# Mutating a nanobody against Ehrlichia trigger factor

A phenylalanine sits on a beta strand in the FKBP-type PPIase domain of Ehrlichia chaffeensis trigger factor, amid other aromatic side chains and glycine-containing loops. That patch was the target for a 118-residue nanobody. All structures and binding outcomes here were estimated by computation, and none was measured.

Target: SDKLVIDYQNKIKGKILRGGSAKDFVLVLGKGVALREFEDQLIGMKVGESKTFPLTFPNDYGMVHLAGKTTDMSVTVKSVYVMKGM

Starting nanobody: QVQLVETGGGLVQPGGSLKLSCAASGSSFENLFMGWYRQAPGKQRELVATMSGFGYKKSEDSVKGRFTISRDNAKNTVYLQMNSLKPEDTAVYYCNAEDLEEDFEEYWGQGTQVTVSS

Computed backbone of the complex, before any changes:
Amino acid sequence: SDKLVIDYQNKIKGKILRGGSAKDFVLVLGKGVALREFEDQLIGMKVGESKTFPLTFPNDYGMVHLAGKTTDMSVTVKSVYVMKGM
Amino acid sequence: QVQLVETGGGLVQPGGSLKLSCAASGSSFENLFMGWYRQAPGKQRELVATMSGFGYKKSEDSVKGRFTISRDNAKNTVYLQMNSLKPEDTAVYYCNAEDLEEDFEEYWGQGTQVTVSS
């Protein structure tokens, strides 16, 4: 599984959603860390690249302040680690 | 080092509810992959539910619809809401964390007893 270090930020109508961002977040692809739809958007991104896309969180999402919302998700890839032997 | 402290266990009637809490310290909470496990007397420890720092969650089939894992990053705490409790849910419940920054280093709490009995 590939391991990424990312910054991400959720906005609604241009305003940063408190508790909806992180810096240097560790994402392990395929481990169930993030929504499949989120992981799919990161495919092919290079270190230093940023992308913004809409993301809709399920109504029963584990973070209450994101549950049921559609946000403008911005992500920056900081590092990519390929984990051999997996 | 990550330290995990579970609270909220106790004795409850069948059909009742409990909410377990697990407070984490010692690492960046958002990079902890959190889980709840349980171990009944004479049985192997079994996974109940997991939740990532991103908020993605899964529950095992045996508790799906009855137990809900949730997370409050501001309080560095993960929860297990247990509804419609049955005698077979009686077990010691353990909080587990995998530190994804540290090559999946695992940490366990000391556990909290849940007893479902009349």
């Amino acid at each position: 599984s590939d391991k990424l270090v990312i910054d991400y930020q959720n906005k609604i109508k241009g305003k940063i959603l408190r508790g909806g961002s992180a810096k240097d977040f560790v994402l392990v692809l395929g481990k169930g860390v993030a929504l499949r739809e989120f992981e799919d958007q990161l495919i092919g991104m290079k270190v230093g690249e940023s992308k913004t896309f809409p993301l809709t969180f399920p109504n029963d999402y584990g973070m209450v302040h994101l549950a049921g919302k559609t946000t403008d998700m911005s992500v920056t890839v900081k590092s990519v680690y390929v984990m051999k032997g997996m | 080092q990550v330290q995990l402290v579970e609270t909220g266990g106790g004795l409850v009637q069948p059909g009742g509810s409990l909410k377990l809490s697990c407070a984490a310290s010692g690492s960046s909470f958002e990079n902890l992959f959190m889980g709840w496990y349980r171990q009944a007397p004479g049985k192997q420890r079994e996974l109940v539910a997991t939740m990532s720092g991103f908020g993605y969650k899964k529950s095992e089939d045996s508790v799906k619809g009855r137990f809900t894992i949730s997370r409050d990053n501001a309080k560095n705490t993960v929860y297990l809401q247990m509804n419609s409790l049955k005698p077979e849910d009686t077990a010691v419940y353990y909080c587990n964390a995998e530190d994804l920054e540290e090559d999946f280093e695992e940490y366990w709490g000391q556990g909290t007893q849940v007893t479902v009995s009349s």

Numbering runs sequentially along each chain, without an antibody scheme. The phenylalanine is target F25. Each round mutated the reference, meaning the best design so far, and was compared with it.

Round 1. M51F, S52N and G53H changed CDR2. M51 had touched target G62, S52 had hydrogen-bonded to the backbone of target V33, and G53 had grazed target Y8, F25 and M63. Predicted affinity was compromised. No reliable pose emerged, perhaps because three larger side chains crowded a close-fitting loop.

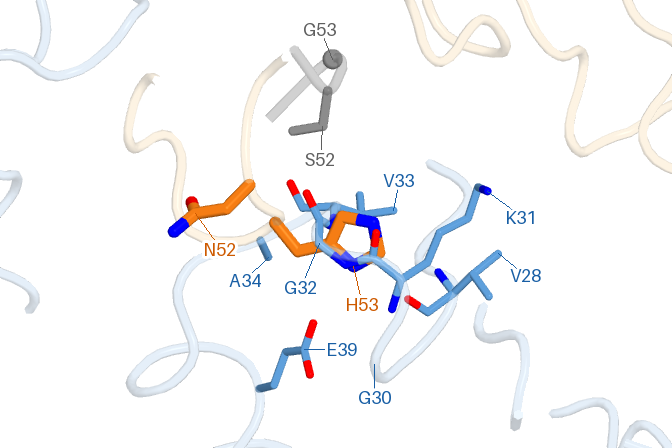
G53H and S52N overlaid on the reference pose near target G32, V33 and A34, with old side chains gray, new ones orange and target residues blue. Here and below, any dashes link polar atoms that lie close in one sampled model; the description keeps to bonds found in a majority of the models.

Round 2. N31Y and F33L in CDR1 came with G55H. N31 had hydrogen-bonded to the backbone of target D24 and V26, F33 had rested against target K31, and G55 had shared a backbone hydrogen bond with target G62. The modelled complex bound less tightly, and its pose was uncertain. Tyrosine may have been too long to replace the asparagine's bonds.

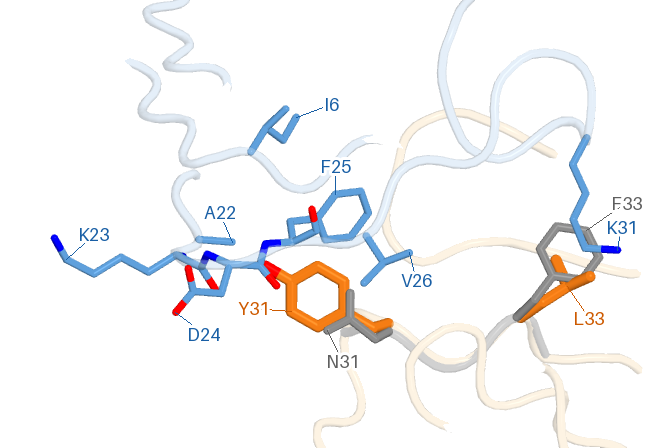
N31Y and F33L overlaid on the reference pose near target D24, F25, V26 and K31.

Round 3. F33L was combined with F54M and, in CDR3, E98I. F33 had touched target K31, with which E98 formed a salt bridge, while F54 had sat among target Y8, F25, V33, A34, F38 and M73. The predicted effect on binding was favorable, and all three mutations entered the reference. M54 kept much of that pocket and the backbone hydrogen bond to target Y61, whereas L33 and I98 made little contact. Binder Y56 and L100 both gained target V33, and Y56 added a backbone bond to Y61, though L100 lost target K3 and K31. Flexible methionine may have let the loops settle, but no mutation was isolated.

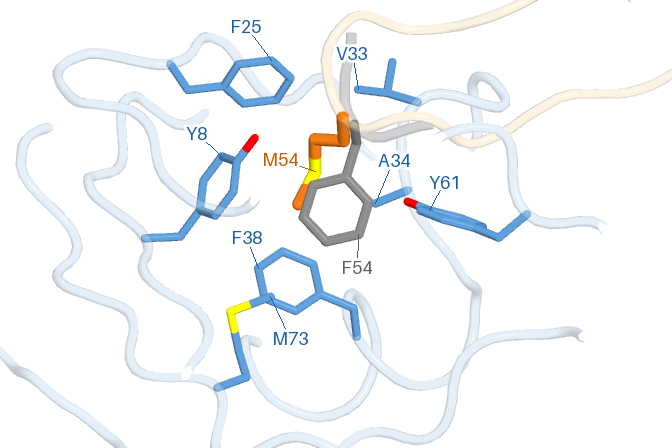
F54M among target Y8, F25, A34, F38 and Y61.

Round 4. G53M, G55V and E101Y replaced both CDR2 glycines, near target F25 and G62, and a CDR3 glutamate that had touched target V26 and bonded to target K3 through its backbone. The calculations showed a large loss of binding and no dependable pose. Glycine permits backbone angles that other residues resist, which this loop may have needed.

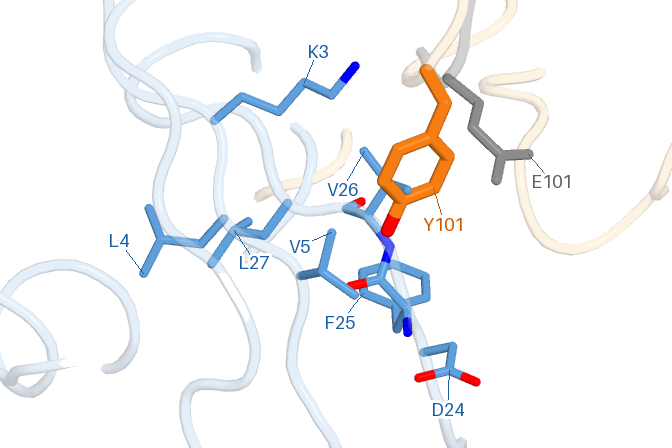
E101Y overlaid on the reference pose near target K3, F25 and V26.

Round 5. M54F, Y56S and L100I changed the pocket methionine, a tyrosine lying along target G32 to L35, and a leucine touching target V28 and V33. Predicted affinity was badly compromised, with no settled pose. Phenylalanine had fitted in the starting design, so losing the tyrosine's broad surface or reshaping the leucine seemed likelier causes.

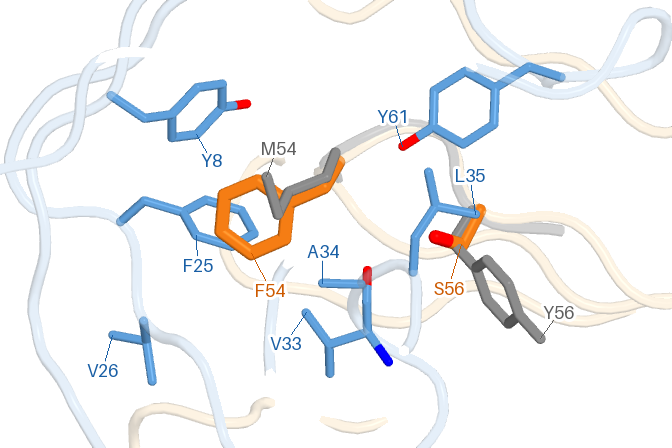
M54F and Y56S overlaid on the reference pose near target F25, V33, L35 and Y61.

Round 6. M54F returned with K57I and F104L. M54 had occupied the pocket, K57 had hydrogen-bonded to the backbone of target D60, and F104 had touched target V28 and K31. The complex was predicted to bind much less tightly. Without a trustworthy pose, the contacts could not explain why.

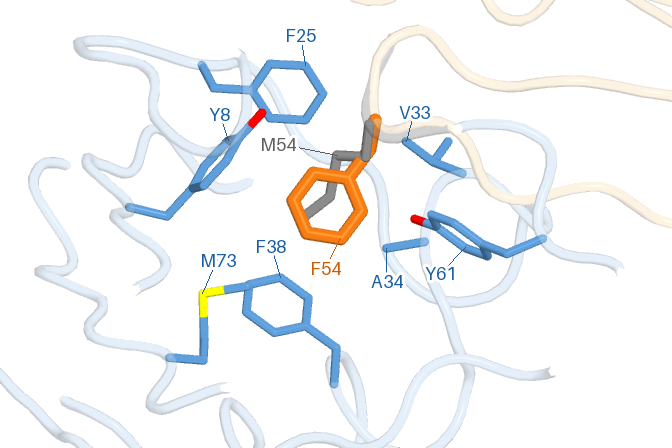
M54F among target Y8, F25, F38 and Y61.

Round 7. G55R, L100I and F104E altered the glycine bonded to target G62 and both CDR3 residues touching target V28. The computed effect on binding was strongly unfavorable, and the nanobody could not be placed reliably. New charges beside largely nonpolar surfaces may have been costly to bury.

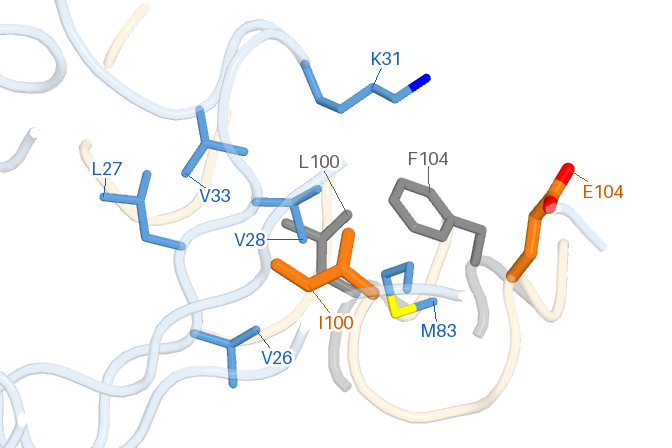
F104E and L100I overlaid on the reference pose near target V28, K31 and V33.

Round 8. G53R, Y56W and L100M replaced the glycine near target F25 and two residues that had touched target V33. Modelled binding dropped sharply, leaving the pose unresolved. Arginine and tryptophan may have demanded more room than CDR2 had.

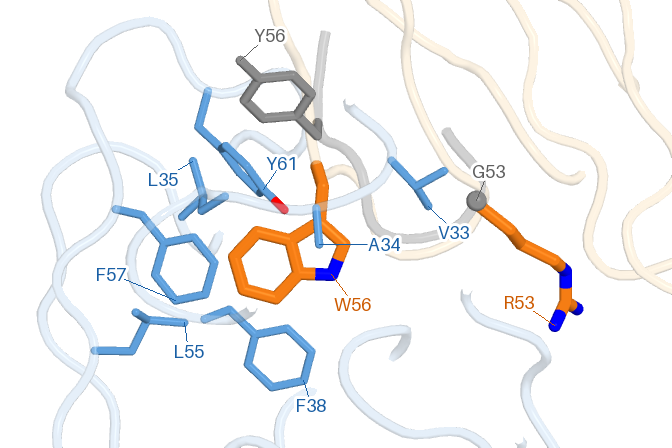
Y56W and G53R near target V33, L35, F38 and Y61.

Round 9. G55T, E101L and F104Y changed residues that had met target G62, K3 and V28, respectively. Predicted affinity suffered heavily, and no convincing pose appeared. Threonine branches next to the backbone, a plausible source of strain in a glycine's place.

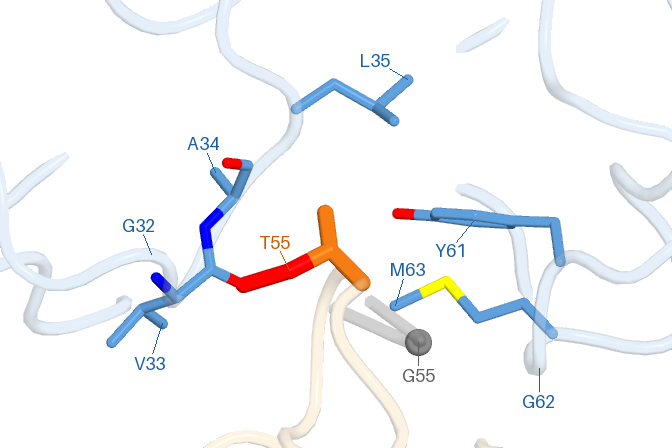
G55T near target Y61, G62 and M63.

Round 10. M54L and Y56S changed the two CDR2 residues whose backbones had bonded to target Y61 and whose side chains flanked target A34. The modelled complex bound far less tightly and had no clear geometry. Serine could hardly cover the tyrosine's footprint, although branched leucine may also have fitted the pocket poorly.

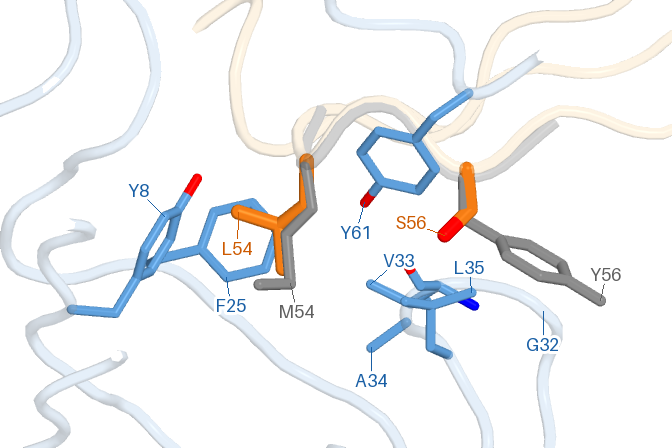
M54L and Y56S overlaid on the reference pose near target F25, A34, L35 and Y61.

Round 11. S52D, G55K and Y56D put charges where the binder had met target V33, G62 and L35. The predicted effect on binding was very unfavorable, with the pose in doubt. Nonpolar side chains and backbone probably offered little compensation for stripping water from those charges.

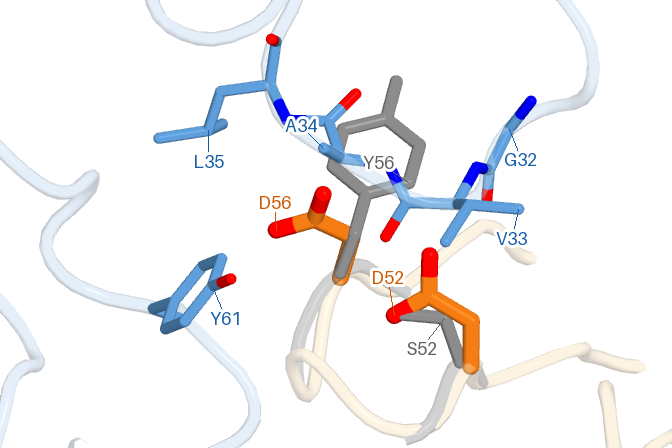
Y56D and S52D overlaid on the reference pose near target V33, A34 and L35.

Round 12. E102N and F104L changed CDR3, where E102 had made no steady contact and F104 had touched target V28 and K31. Predicted binding improved greatly, and this variant became the reference. N102 still made no lasting contact, but L104 now met target M83 and M86. Leucine may have suited those flexible, nonpolar partners, though removing a negative charge could also have helped.

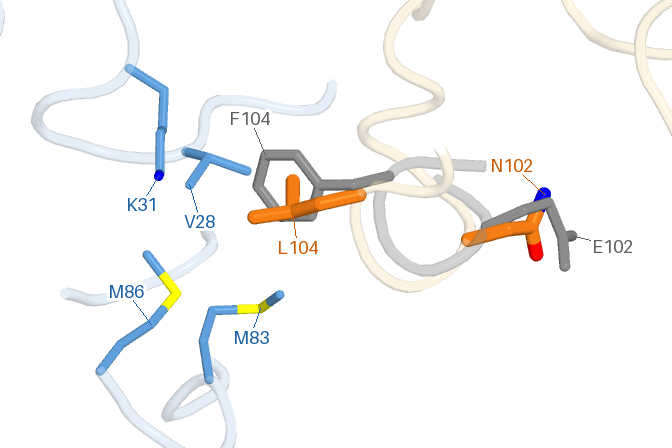
F104L and E102N with target V28, K31, M83 and M86.

Round 13. S28T and E30I in CDR1 joined K57I. S28 had lacked steady contacts, E30 had brushed target A22 and F25, and K57 had touched target G62 and bonded to the backbone of target D60. Computed affinity improved, and all three were carried forward. I30 lay against F25, plausibly a better partner for an aromatic ring than glutamate. I57 kept G62 without the D60 bond, and T28 stayed clear. Binder M54 gained target V33, while Y56 lost its bond to target Y61. Since K57I and F104L now sat in an improved design, suspicion for round 6 shifted toward M54F in that background.

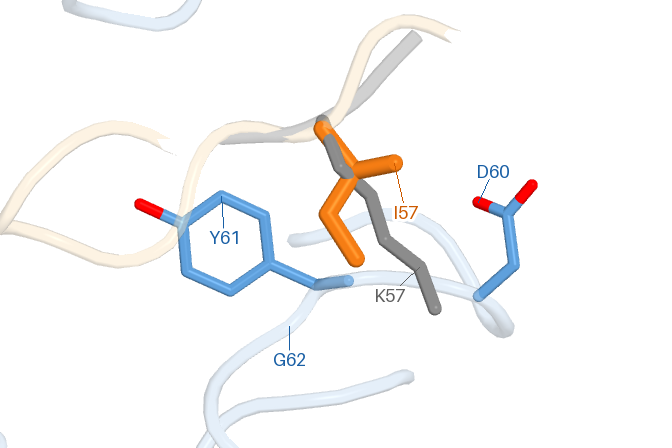
K57I beside target D60, Y61 and G62.

Round 14. S52P, I57V and I98L changed the serine bonded to target V33, the isoleucine against target G62, and a residue skimming target K31. The complex was predicted to bind much less tightly. P52 touched V33 without the hydrogen bond, V57 only grazed its surroundings, and L98 made no steady contact. Binder M54 and Y56 also lost V33, suggesting that CDR2 had loosened.

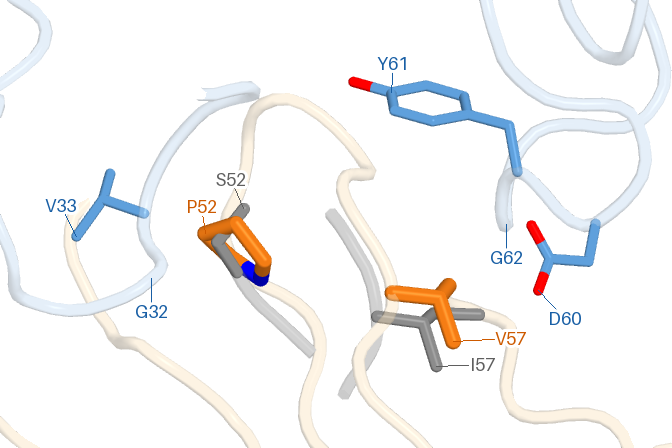
I57V and S52P near target V33, Y61 and G62.

Round 15. S52T, G55Q and I57R replaced the residue bonded to target V33 and two that had met target G62. The modelled effect on binding was strongly unfavorable. Yet T52 and Q55 kept their hydrogen bonds, Q55 added target M63, and R57 still touched G62. Binder M54 and Y56 lost target V33, and Y56 also lost target G32, so added bulk may have displaced the loop despite the intact bonds.

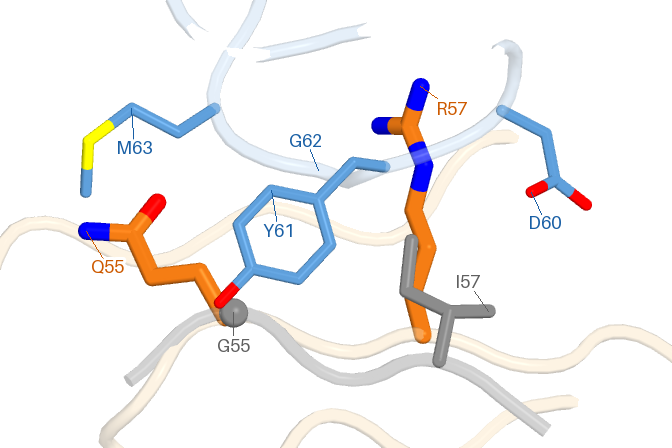
G55Q and I57R beside target D60, Y61, G62 and M63.

Round 16. N31W and G55M enlarged residues that had hydrogen-bonded to the backbone of target V26 and G62. Predicted binding fell steeply, and no firm pose was found. Either close approach may have left too little space for a large side chain.

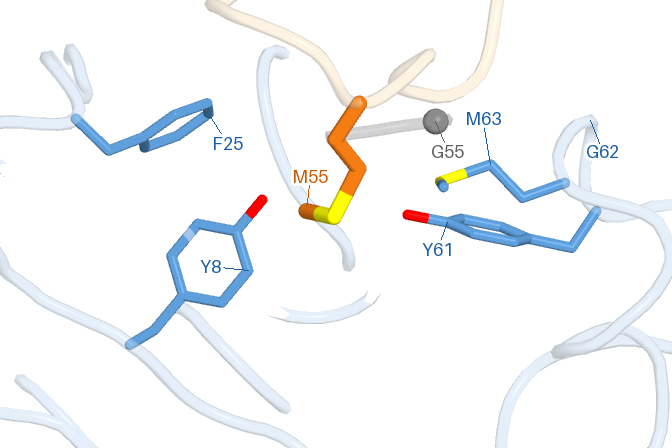
G55M near target Y61, G62 and M63.

Round 17. L33K and G53H changed residues in light contact, L33 with target K31 and G32, and G53 with target Y8, F25 and M63. Computed affinity was severely compromised, and the placement was unreliable. Lysine may have repelled K31, while histidine may have crowded the pocket.

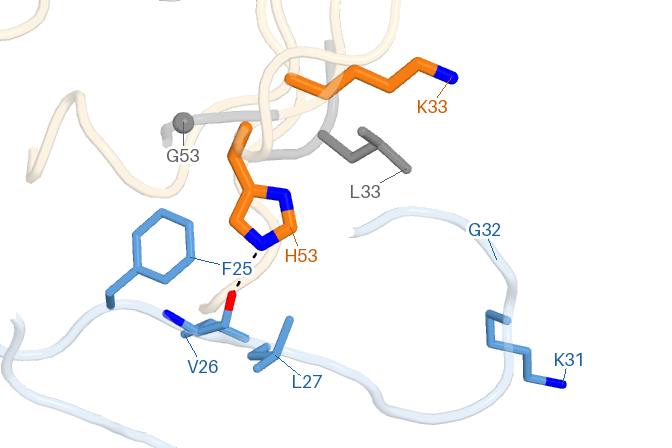
G53H and L33K near target F25, K31 and G32.

Round 18. N31S, M54I and L100P altered the asparagine bonded to target V26, the pocket methionine, and a leucine that had touched target V26, V28 and V33 and bonded through its backbone to target K3. The modelled complex bound far less tightly, with no credible pose. Shorter or stiffer side chains may have weakened all three anchors.

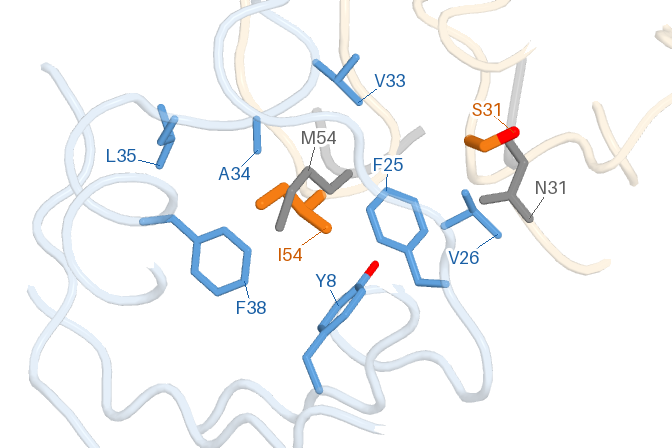
M54I and N31S near target Y8, F25, V26 and F38.

Round 19. S52G, G55I and L100I changed the serine bonded to target V33, the glycine paired with target G62, and the leucine among the target's valines. The predicted effect on binding was highly unfavorable, and the pose was indeterminate. Losing the serine hydroxyl and adding branches near the backbone could each have contributed.

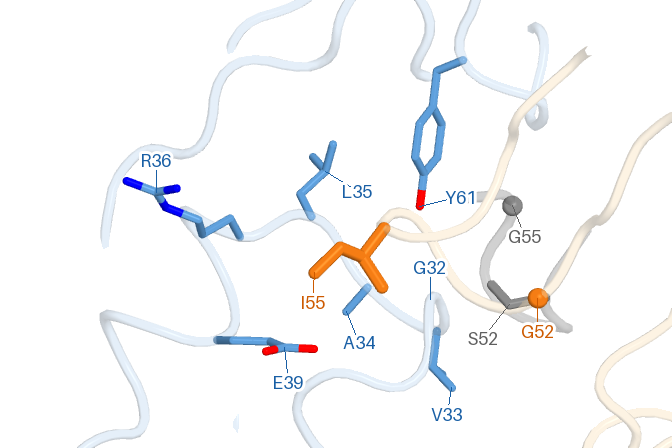
G55I and S52G overlaid on the reference pose near target V33, A34 and Y61.

The best design overall came from round 13 and carried S28T, E30I, F33L, F54M, K57I, E98I, E102N and F104L. Its interface was confidently modelled, and its predicted binding was far better than the starting nanobody's.

Final nanobody: QVQLVETGGGLVQPGGSLKLSCAASGSTFINLLMGWYRQAPGKQRELVATMSGMGYIKSEDSVKGRFTISRDNAKNTVYLQMNSLKPEDTAVYYCNAIDLENDLEEYWGQGTQVTVSS

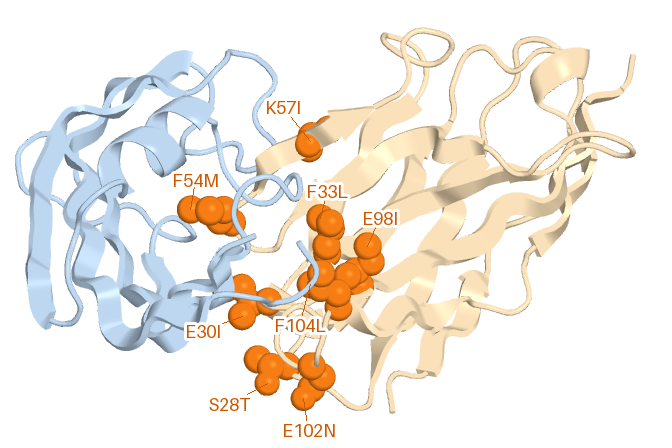
The final complex, with the target pale blue, the binder pale orange and side chains that differ from the start as orange spheres.

The predictions favored a compact CDR2 at the center of the interface. Binder M54 filled the pocket of target Y8, F25, V33, A34 and F38 with a flexible, nonpolar chain, and Y56 spread its ring along target G32 to L35. Small polar side chains, N31 and S52, bonded to the backbone of target V26 and V33. Around the edge, the models favored aliphatic binder residues: I30 against target F25, I57 against target G62, L100 among target V26, V28 and V33, and L104 against target M83.

The predictions argued against replacing binder G53 or G55, since every such variant fared worse, as did every variant that changed N31, S52, Y56 or L100. Branching at binder position 54 and new charges in CDR2 also accompanied predicted losses. Because mutations always came in groups, these preferences remained inferences, but they pointed to a binder that keeps its glycines and backbone contacts and covers the nonpolar surface without crowding it.